Mutating a nanobody against a DUF5615 domain-containing protein

The starting design was a 114-residue nanobody (VHH) directed at a bacterial DUF5615 domain-containing protein. All structures and binding outcomes described here were computed, not measured.

Target sequence: MARLLVDMNLSSEWITLLQAAGHQAVHWSEVGDPRAPDTDLMRWALNNGYAIFTHDLDFGTMLALSGAHGPSVLQVRCLNVLPDAIGPLVLSLLMTYAAEIDQGALVVADERRERVRILPLNRQG

Starting nanobody: QVQLVESGGGLVQAEGSLRLSCLVSGDTSNFLAIGWYRQAPGKQREFVARINNLGGIYYADSVRGRFTISKDNSKKTLYLQMGSLQPEDTAVYYCRLLLPTTYWGQGTQVTVSS

Modelled complex:
């Protein structure tokens, strides 16, 4: 079971699908300001033990620059990010990488491949 | 079991003020957010104000500067102080608790006459 904070750029319909699969899920519009900067999402997610589910490319960059150990980020890079299109992909990723997400990871995926990096992201080898 | 009971609604003239209360019972120690929503006739329920579990306070643009949300943890009560009320504020006002399960109160009617 994962705890997921769903970013503003993903449909709130994801909440129903994720909860039906046994995950805890909240949409950012339920706990924060829709206009908030991404750093507010990261702080809330870290403080509450949530991973961020997003379509946005900026969270990976923020993790790399900050060297943070969390929050975990699940980033999808699909053209269609609605639950009907990529629901099975996302649920499979959450099952496959549950341990990595619990300890701190950046998971980036599309329809063909995924990449998992354990936090903190290397600044220098 | 979690219960939310709103009170304080009523009829008020434009430019008037009203304070809504939401009494919270049950175990809410793990809450994520608590707040107010409203639904006017023929419209969808809309966000008004919220306090998240980190103390962040947020308002819809339509009420910013006129409404103040607060809570008193000792009384387990959430408040919405509404000032400079306009007829457009007429709605049923609902208290909502996110835990992550959503709980709603039954609502309290606010009617602002011109």
């Amino acid at each position: 079971m994962a705890r997921l904070l769903v970013d503003m750029n993903l449909s709130s319909e994801w909440i129903t699908l994720l909860q039906a699969a046994g995950h805890q899920a909240v949409h950012w519009s339920e706990v924060g300001d829709p206009r908030a900067p991404d750093t507010d999402l990261m702080r809330w997610a870290l403080n509450n033990g949530y991973a961020i589910f997003t379509h946005d490319l900026d969270f990976g960059t923020m993790l790399a620059l900050s060297g943070a150990h969390g929050p975990s980020v699940l980033q999808v890079r699909c053209l269609n990010v609605l639950p009907d299109a990529i629901g099975p992909l996302v649920l499979s990723l959450l099952m496959t990488y549950a341990a990595e997400i619990d300890q701190g990871a950046l998971v980036v995926a599309d329809e063909r491949r995924e990449r998992v990096r354990i936090l903190p992201l290397n600044r220098q080898g | 079991q979690v219960q939310l009971v709103e009170s304080g609604g009523g009829l008020v003239q434009a430019e008037g003020s009203l304070r809504l209360s939401c009494l919270v019972s049950g175990d809410t120690s793990n809450f994520l957010a608590i707040g107010w929503y409203r639904q006017a006739p023929g419209k969808q329920r809309e966000f008004v104000a919220r306090i998240n579990n980190l103390g962040g306070i947020y308002y819809a643009d339509s009420v910013r500067g006129r409404f103040t949300i607060s809570k008193d943890n000792s009384k387990k009560t959430l408040y919405l102080q509404m000032g400079s009320l306009q007829p457009e504020d007429t709605a049923v006002y609902y208290c909502r608790l996110l835990l992550p399960t959503t709980y709603w109160g039954q609502g309290t009617q606010v009617t602002v006459s011109s």

Residues are numbered sequentially along each chain, not by an antibody scheme. In the starting model, the binder's CDR2 made most of the contacts. Its Arg50 hydrogen-bonded to the target backbone at Ser29, Glu30 and Gly32, where a helix runs into a loop, and its Asn52 did so at Val31. Binder Tyr58 lay against target Gly32 and Asp33. On another target helix, Trp44 met binder Leu32, Asn53 and Leu54. Elsewhere, binder Ala33 touched target Val31 and binder Leu98 touched target Val26, while salt bridges joined binder Asp61 to target Arg35 and binder Arg96 to target Glu30.

1. Asn52Ile/Leu54Val/Leu98Ile changed the asparagine bonded to target Val31, the leucine on target Trp44 and Asn47, and the leucine on target Val26. With these mutations, the binder's predicted hold on the target loosened greatly relative to the start. No reliable pose emerged. Isoleucine cannot make the asparagine's side-chain hydrogen bond, which may have mattered, but the three effects could not be separated.

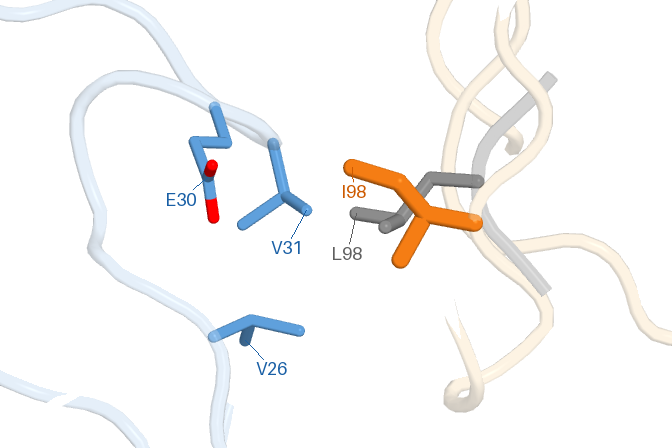
Leu98Ile is shown with the old side chain in gray, the new one in orange, and target Val26, Glu30 and Val31 in blue. Dashes in these pictures mark polar contacts in a single prediction; the description keeps to bonds found in a majority of the models.

2. Leu98Arg replaced the CDR3 leucine that rested on Val26, in a target strand. The prediction: binding up against the running best. Arg98 hydrogen-bonded to the backbone of target Ala25 and lay along target Glu30, forming a salt bridge with it. A long, positive side chain probably suited a site offering both an acid and accessible backbone. This variant became the running best.

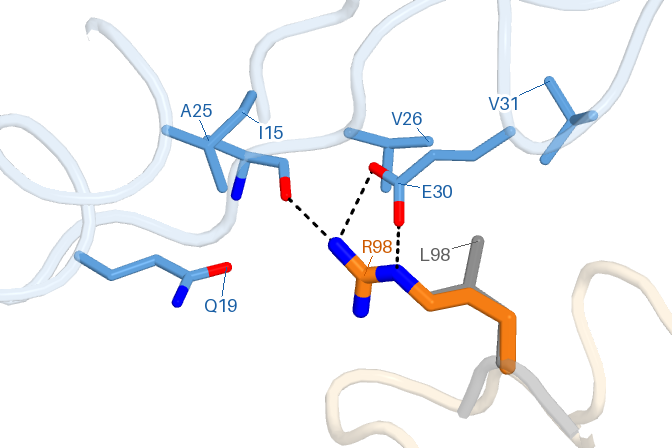
Leu98Arg is shown with target Ile15, Gln19, Ala25, Val26, Glu30 and Val31.

3. Leu32Val shortened the CDR1 residue that leaned on target Trp44. Modelled binding after this mutation was far weaker. Val32 touched target Val26 and Trp44, but the binder shifted: its Ala33 and Arg50 came away from target Val31, and Arg50 lost its bond to target Gly32. Leucine's reach may have helped set the spacing for those neighboring contacts.

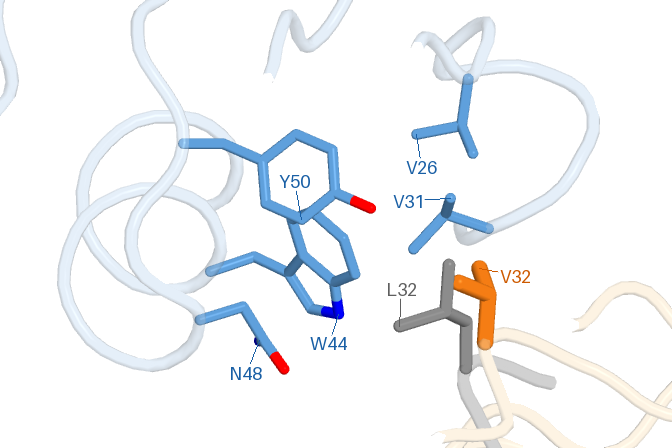
Leu32Val is shown with target Val26, Val31, Trp44, Asn48 and Tyr50.

4. Asn52Asp/Tyr58Glu/Arg96Tyr altered the hydrogen-bond partner of target Val31, the ring over target Gly32 and Asp33, and an arginine paired with target Glu30. When these mutations were made, predicted binding went down sharply. The binder could not be placed with confidence. Adding two acids and removing a base plausibly worked against it on a surface bearing Glu30 and Asp33.

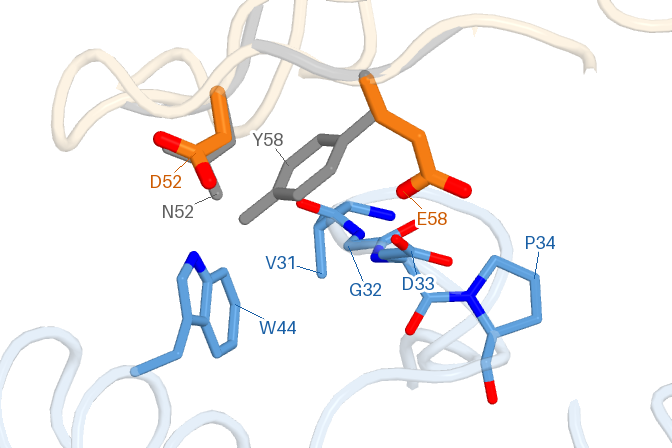
Tyr58Glu and Asn52Asp are overlaid on the earlier design's pose, with target Val31, Gly32, Asp33, Pro34 and Trp44.

5. Arg50His/Leu54Ala/Tyr58Lys replaced the arginine bonded to the target backbone around Glu30, the leucine on target Trp44 and Asn47, and the tyrosine on target Gly32 and Asp33. Incorporating them was predicted to reduce affinity greatly. The pose was too uncertain to interpret, though reduced packing across CDR2 was one possible cause.

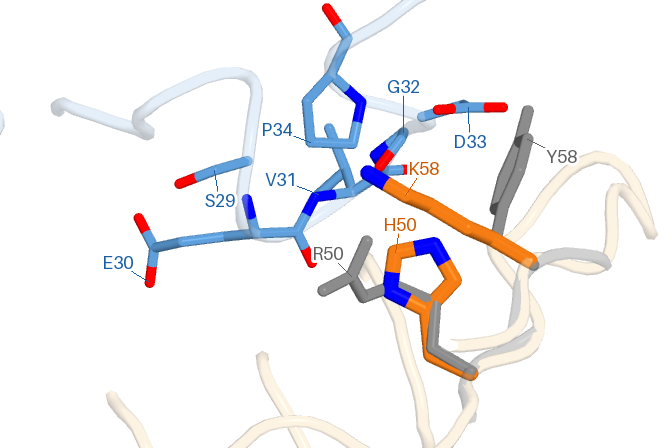
Arg50His and Tyr58Lys are overlaid on the earlier design's pose, with target Ser29 through Pro34.

6. Arg96Thr put a short, neutral residue in place of an arginine salt-bridged to target Glu30. With this mutation, the binder's modelled hold loosened. Thr96 made no lasting contact with the target, suggesting that the arginine's length and charge had been useful in this design.

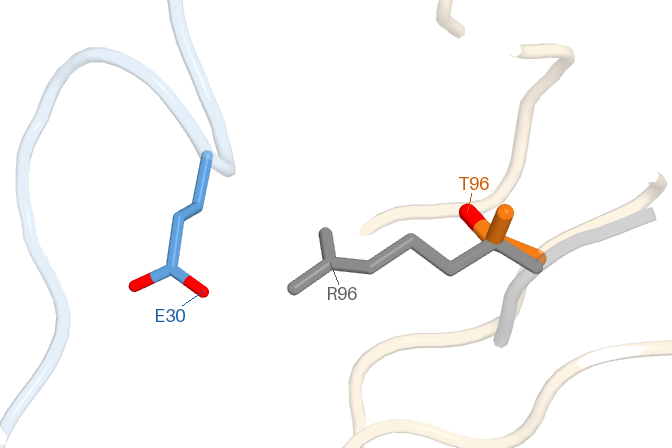
Arg96Thr is shown with target Glu30.

7. Asn53Ser/Leu54Tyr/Tyr58Phe changed the asparagine hydrogen-bonded to target Trp44 and Asn48, the leucine on target Trp44 and Asn47, and the tyrosine on target Gly32 and Asp33. The computed result: binding far down against the running best. No dependable pose was found. Serine may have been too short, or tyrosine too bulky beside the helix, and the lost hydroxyl at binder position 58 could also have contributed.

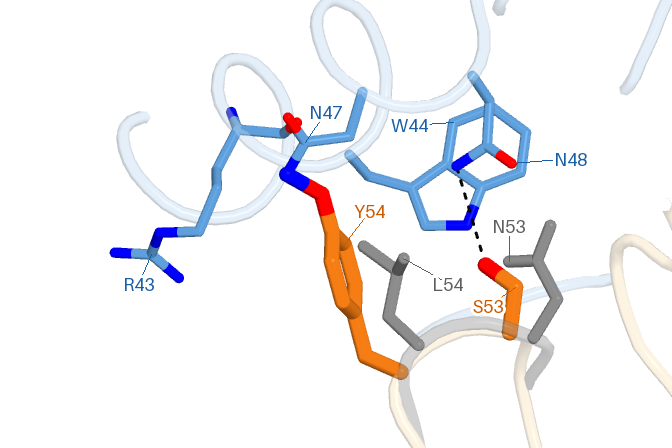
Leu54Tyr and Asn53Ser are shown with target Arg43, Trp44, Asn47 and Asn48.

8. Arg98Glu reversed the charge of the residue that engaged target Ala25 and Glu30. Predicted binding after this mutation was much weaker. Glu98 touched target Val26, but the backbone bond and salt bridge were gone, and its carboxylate sat near that of target Glu30. Together with variant 2, this pointed to a preference for positive charge here.

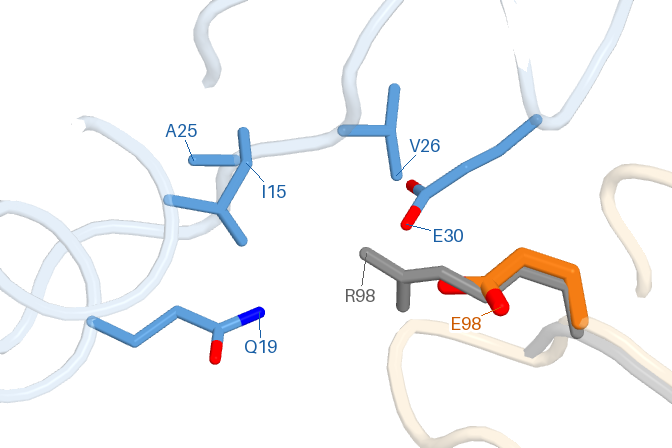
Arg98Glu is shown with target Ile15, Gln19, Ala25, Val26 and Glu30.

9. Arg50Phe/Asn53Leu placed hydrophobic side chains where arginine had bonded to the target backbone and asparagine to target Trp44 and Asn48. When both were made, computed binding went down steeply, and no trustworthy pose remained. Leucine could not supply the asparagine's hydrogen bonds, and a rigid ring may have fitted poorly at binder position 50, but neither mutation was tested alone.

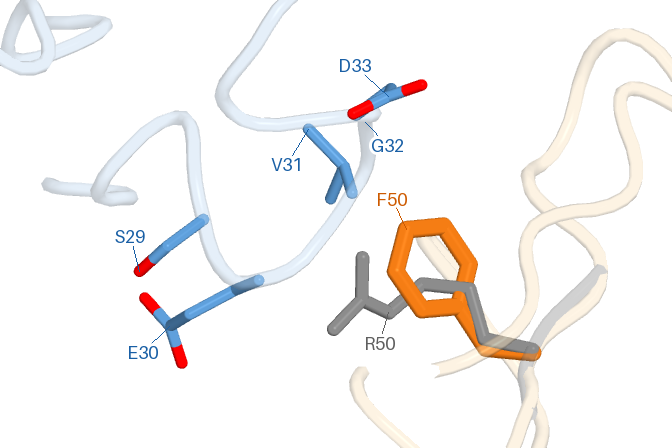
Arg50Phe is overlaid on the earlier design's pose, with target Ser29 through Asp33.

10. Leu32Pro/Arg98Gln changed the leucine on target Trp44 and the arginine at target Ala25 and Glu30. Incorporating the pair was expected to reduce affinity severely. The model gave no clear placement. Proline may have distorted CDR1, while neutral glutamine could not preserve the salt bridge.

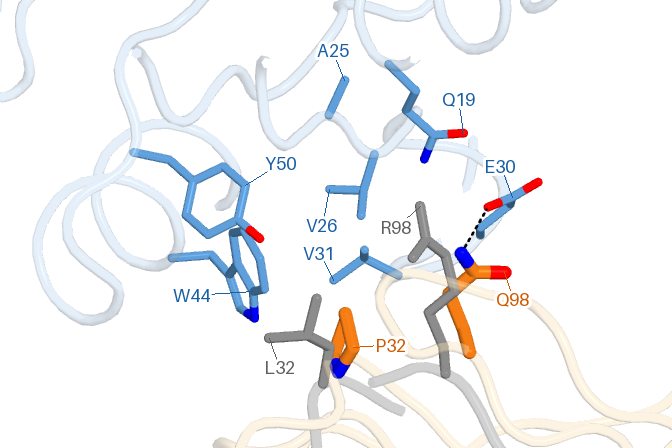
Arg98Gln and Leu32Pro are shown with target residues including Ala25, Val26, Glu30 and Trp44.

11. Arg50Leu/Arg96Lys/Pro100Phe replaced the arginine bonded to the backbone of target Ser29, Glu30 and Gly32, an arginine paired with target Glu30, and a CDR3 proline that only grazed target Gln19 and Gln24. With these mutations, the predicted hold tightened. Leu50 gave up the backbone bonds but stayed against target Val31, Lys96 kept the salt bridge, and Phe100 rested on target Gln24. Burying leucine costs less than stripping water from arginine, which may have offset the lost bonds, although no single mutation could be credited. All three joined Arg98 in the running best.

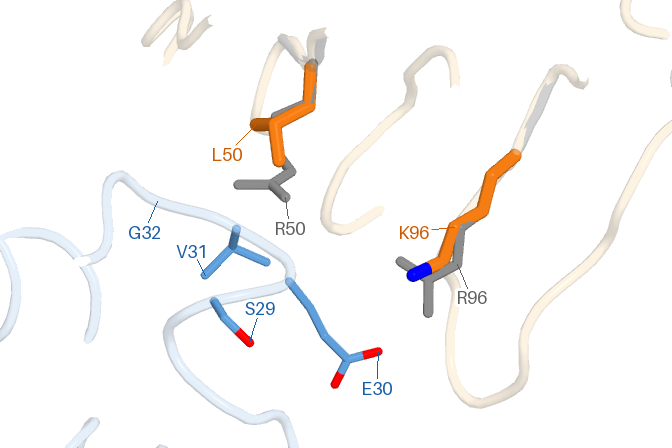
Arg50Leu and Arg96Lys are shown with target Ser29, Glu30, Val31 and Gly32.

12. Leu50Ile/Asn53Ile/Tyr58Asp altered the leucine on target Val31, the asparagine bonded to target Trp44 and Asn48, and the tyrosine on target Gly32 and Asp33. The prediction: binding far below the running best. With the pose unresolved, plausible causes included the loss of the asparagine's hydrogen bonds and the exchange of a ring for an acid near target Asp33.

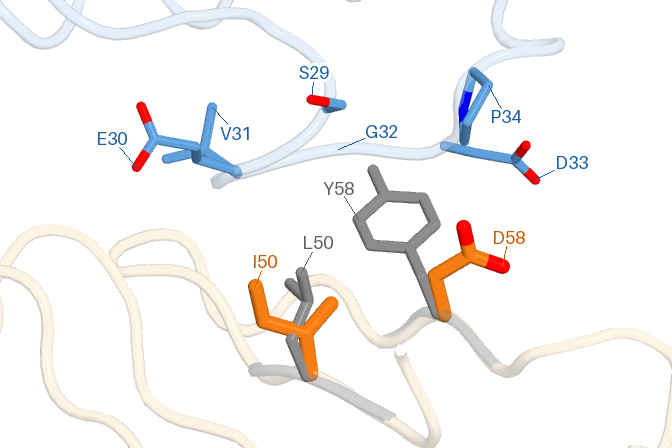
Tyr58Asp and Leu50Ile are overlaid on the earlier design's pose, with target Ser29 through Pro34.

13. Leu54Ile/Phe100Ala reshaped the residue on target Trp44 and Asn47 and removed the ring on target Gln24. Modelled binding after these mutations was stronger. Ile54 kept the leucine's contacts and also reached target Arg43, while Ala100 had no consistent contact. Binder Leu50, Asn52 and Tyr58 gained packing on target Gly32, Trp44 and Trp28, respectively, and binder Arg64 no longer sat near the like-charged target Arg35. In exchange, binder Leu32 lost a contact with target Val26, and binder Lys96 lost its salt bridge. A closer fit of CDR2 probably outweighed those losses. Both mutations were carried into the running best.

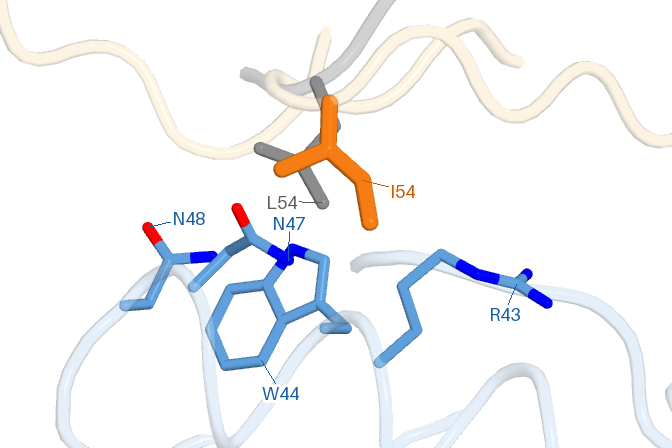
Leu54Ile is shown with target Arg43, Trp44, Asn47 and Asn48.

14. Leu50Arg/Ile54Glu introduced charges where leucine had covered target Val31 and Gly32, and isoleucine target Arg43, Trp44 and Asn47. When they were made, predicted binding went down heavily. Yet Arg50 recovered its backbone bonds, binder Lys96 regained its salt bridge, and Glu54 paired with target Arg43, touched Trp44 and hydrogen-bonded to Asn48. Meanwhile, binder Asn52 left target Trp44, and binder Tyr58 lost its packing on target Trp28 and a hydrogen bond to target Asp40. The new polar contacts apparently did not repay the lost fit and the cost of burying charges.

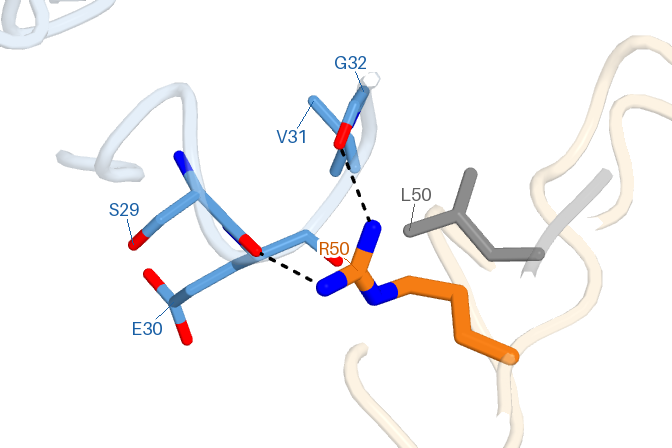
Leu50Arg is shown with target Ser29, Glu30, Val31 and Gly32.

15. Leu50Val/Asn52Trp shortened the residue on target Val31 and Gly32 and enlarged the one that bonded to the Val31 backbone and nestled against target Val31 and Trp44. Incorporating them was predicted to cut affinity sharply. No convincing pose was obtained. Tryptophan may have been too large for the asparagine's space, and valine may have covered less of the target.

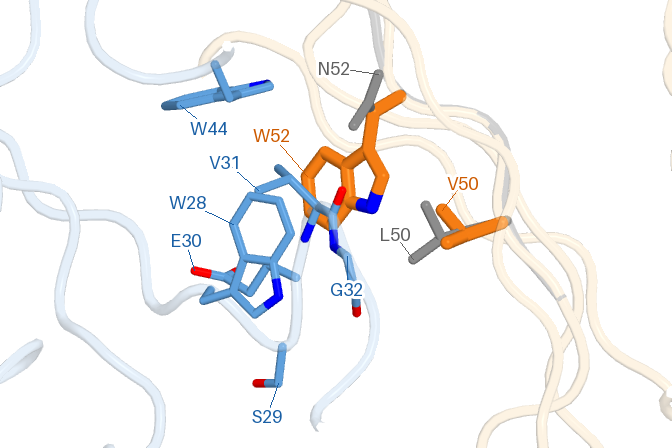
Asn52Trp and Leu50Val are overlaid on the earlier design's pose, with target Trp28 through Gly32 and Trp44.

16. Asn52Tyr/Tyr58Trp enlarged the same asparagine at target Val31 and Trp44, along with the tyrosine that lay on target Trp28, Gly32 and Asp33 and bonded to Asp40. With this pair, the computed hold loosened greatly, and the binder's placement was uncertain. Both larger rings could have crowded the interface and disrupted the original hydrogen bonds.

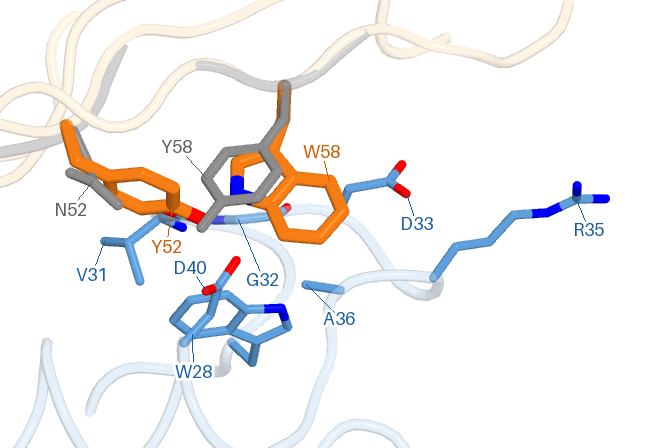
Tyr58Trp and Asn52Tyr are overlaid on the earlier design's pose, with target residues including Trp28, Val31, Gly32, Asp33 and Asp40.

17. Leu32Thr put a smaller, polar residue in place of the leucine on target Trp44. The modelled result: binding down against the running best. Thr32 still touched that tryptophan, so the contacts alone did not explain the decline. Like valine in variant 3, threonine is short and branches near the backbone, a shape that may fit less well here.

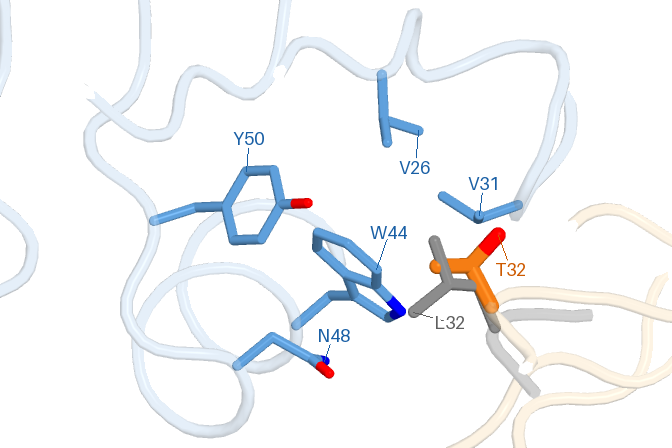
Leu32Thr is shown with target Val26, Val31, Trp44, Asn48 and Tyr50.

The best design overall was variant 13, which differed from the start by Arg50Leu/Leu54Ile/Arg96Lys/Leu98Arg/Pro100Ala. Its predicted binding was far better than the starting design's, and its interface was modelled with confidence.

Final nanobody: QVQLVESGGGLVQAEGSLRLSCLVSGDTSNFLAIGWYRQAPGKQREFVALINNIGGIYYADSVRGRFTISKDNSKKTLYLQMGSLQPEDTAVYYCKLRLATTYWGQGTQVTVSS

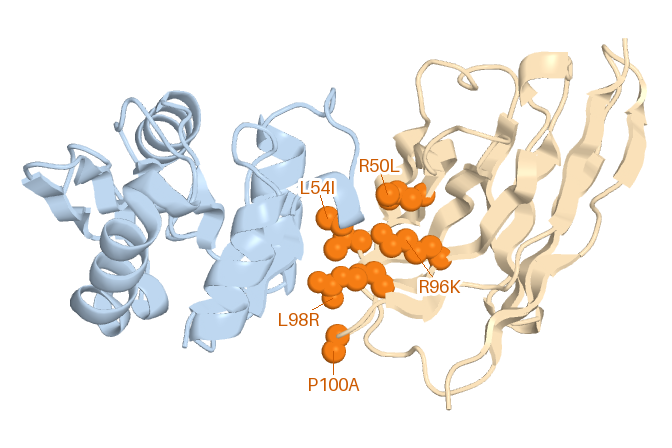
The whole final complex is shown with the target in pale blue, the binder in pale orange, and the side chains that differ from the start as orange spheres.

Taken together, the predictions favored a long, positive side chain at binder position 98, where arginine reached both target Glu30 and the Ala25 backbone. This was the only gain traced to a single mutation. Positive charge at binder position 96 also appeared useful, though its salt bridge was absent from the final model, and position 100 needed no lasting contact. Binder Ala33 on target Val31 and binder Asp61 on target Arg35 remained in the final interface but were never varied.

Around target Val31 and Trp44, the predictions favored aliphatic packing from binder Leu32, Leu50 and Ile54, with compact hydrogen-bonding side chains at binder Asn52 and Asn53. They also favored keeping binder Tyr58, with its ring on target Trp28, Gly32 and Asp33 and its hydrogen bond to Asp40. Every variant that changed binder position 52, 53 or 58 fared far worse, although each carried several mutations. The predictions argued against an acid at binder position 98, short branched residues at 32, and the charged Arg50/Glu54 pair, whose extra polar contacts came with much weaker modelled binding.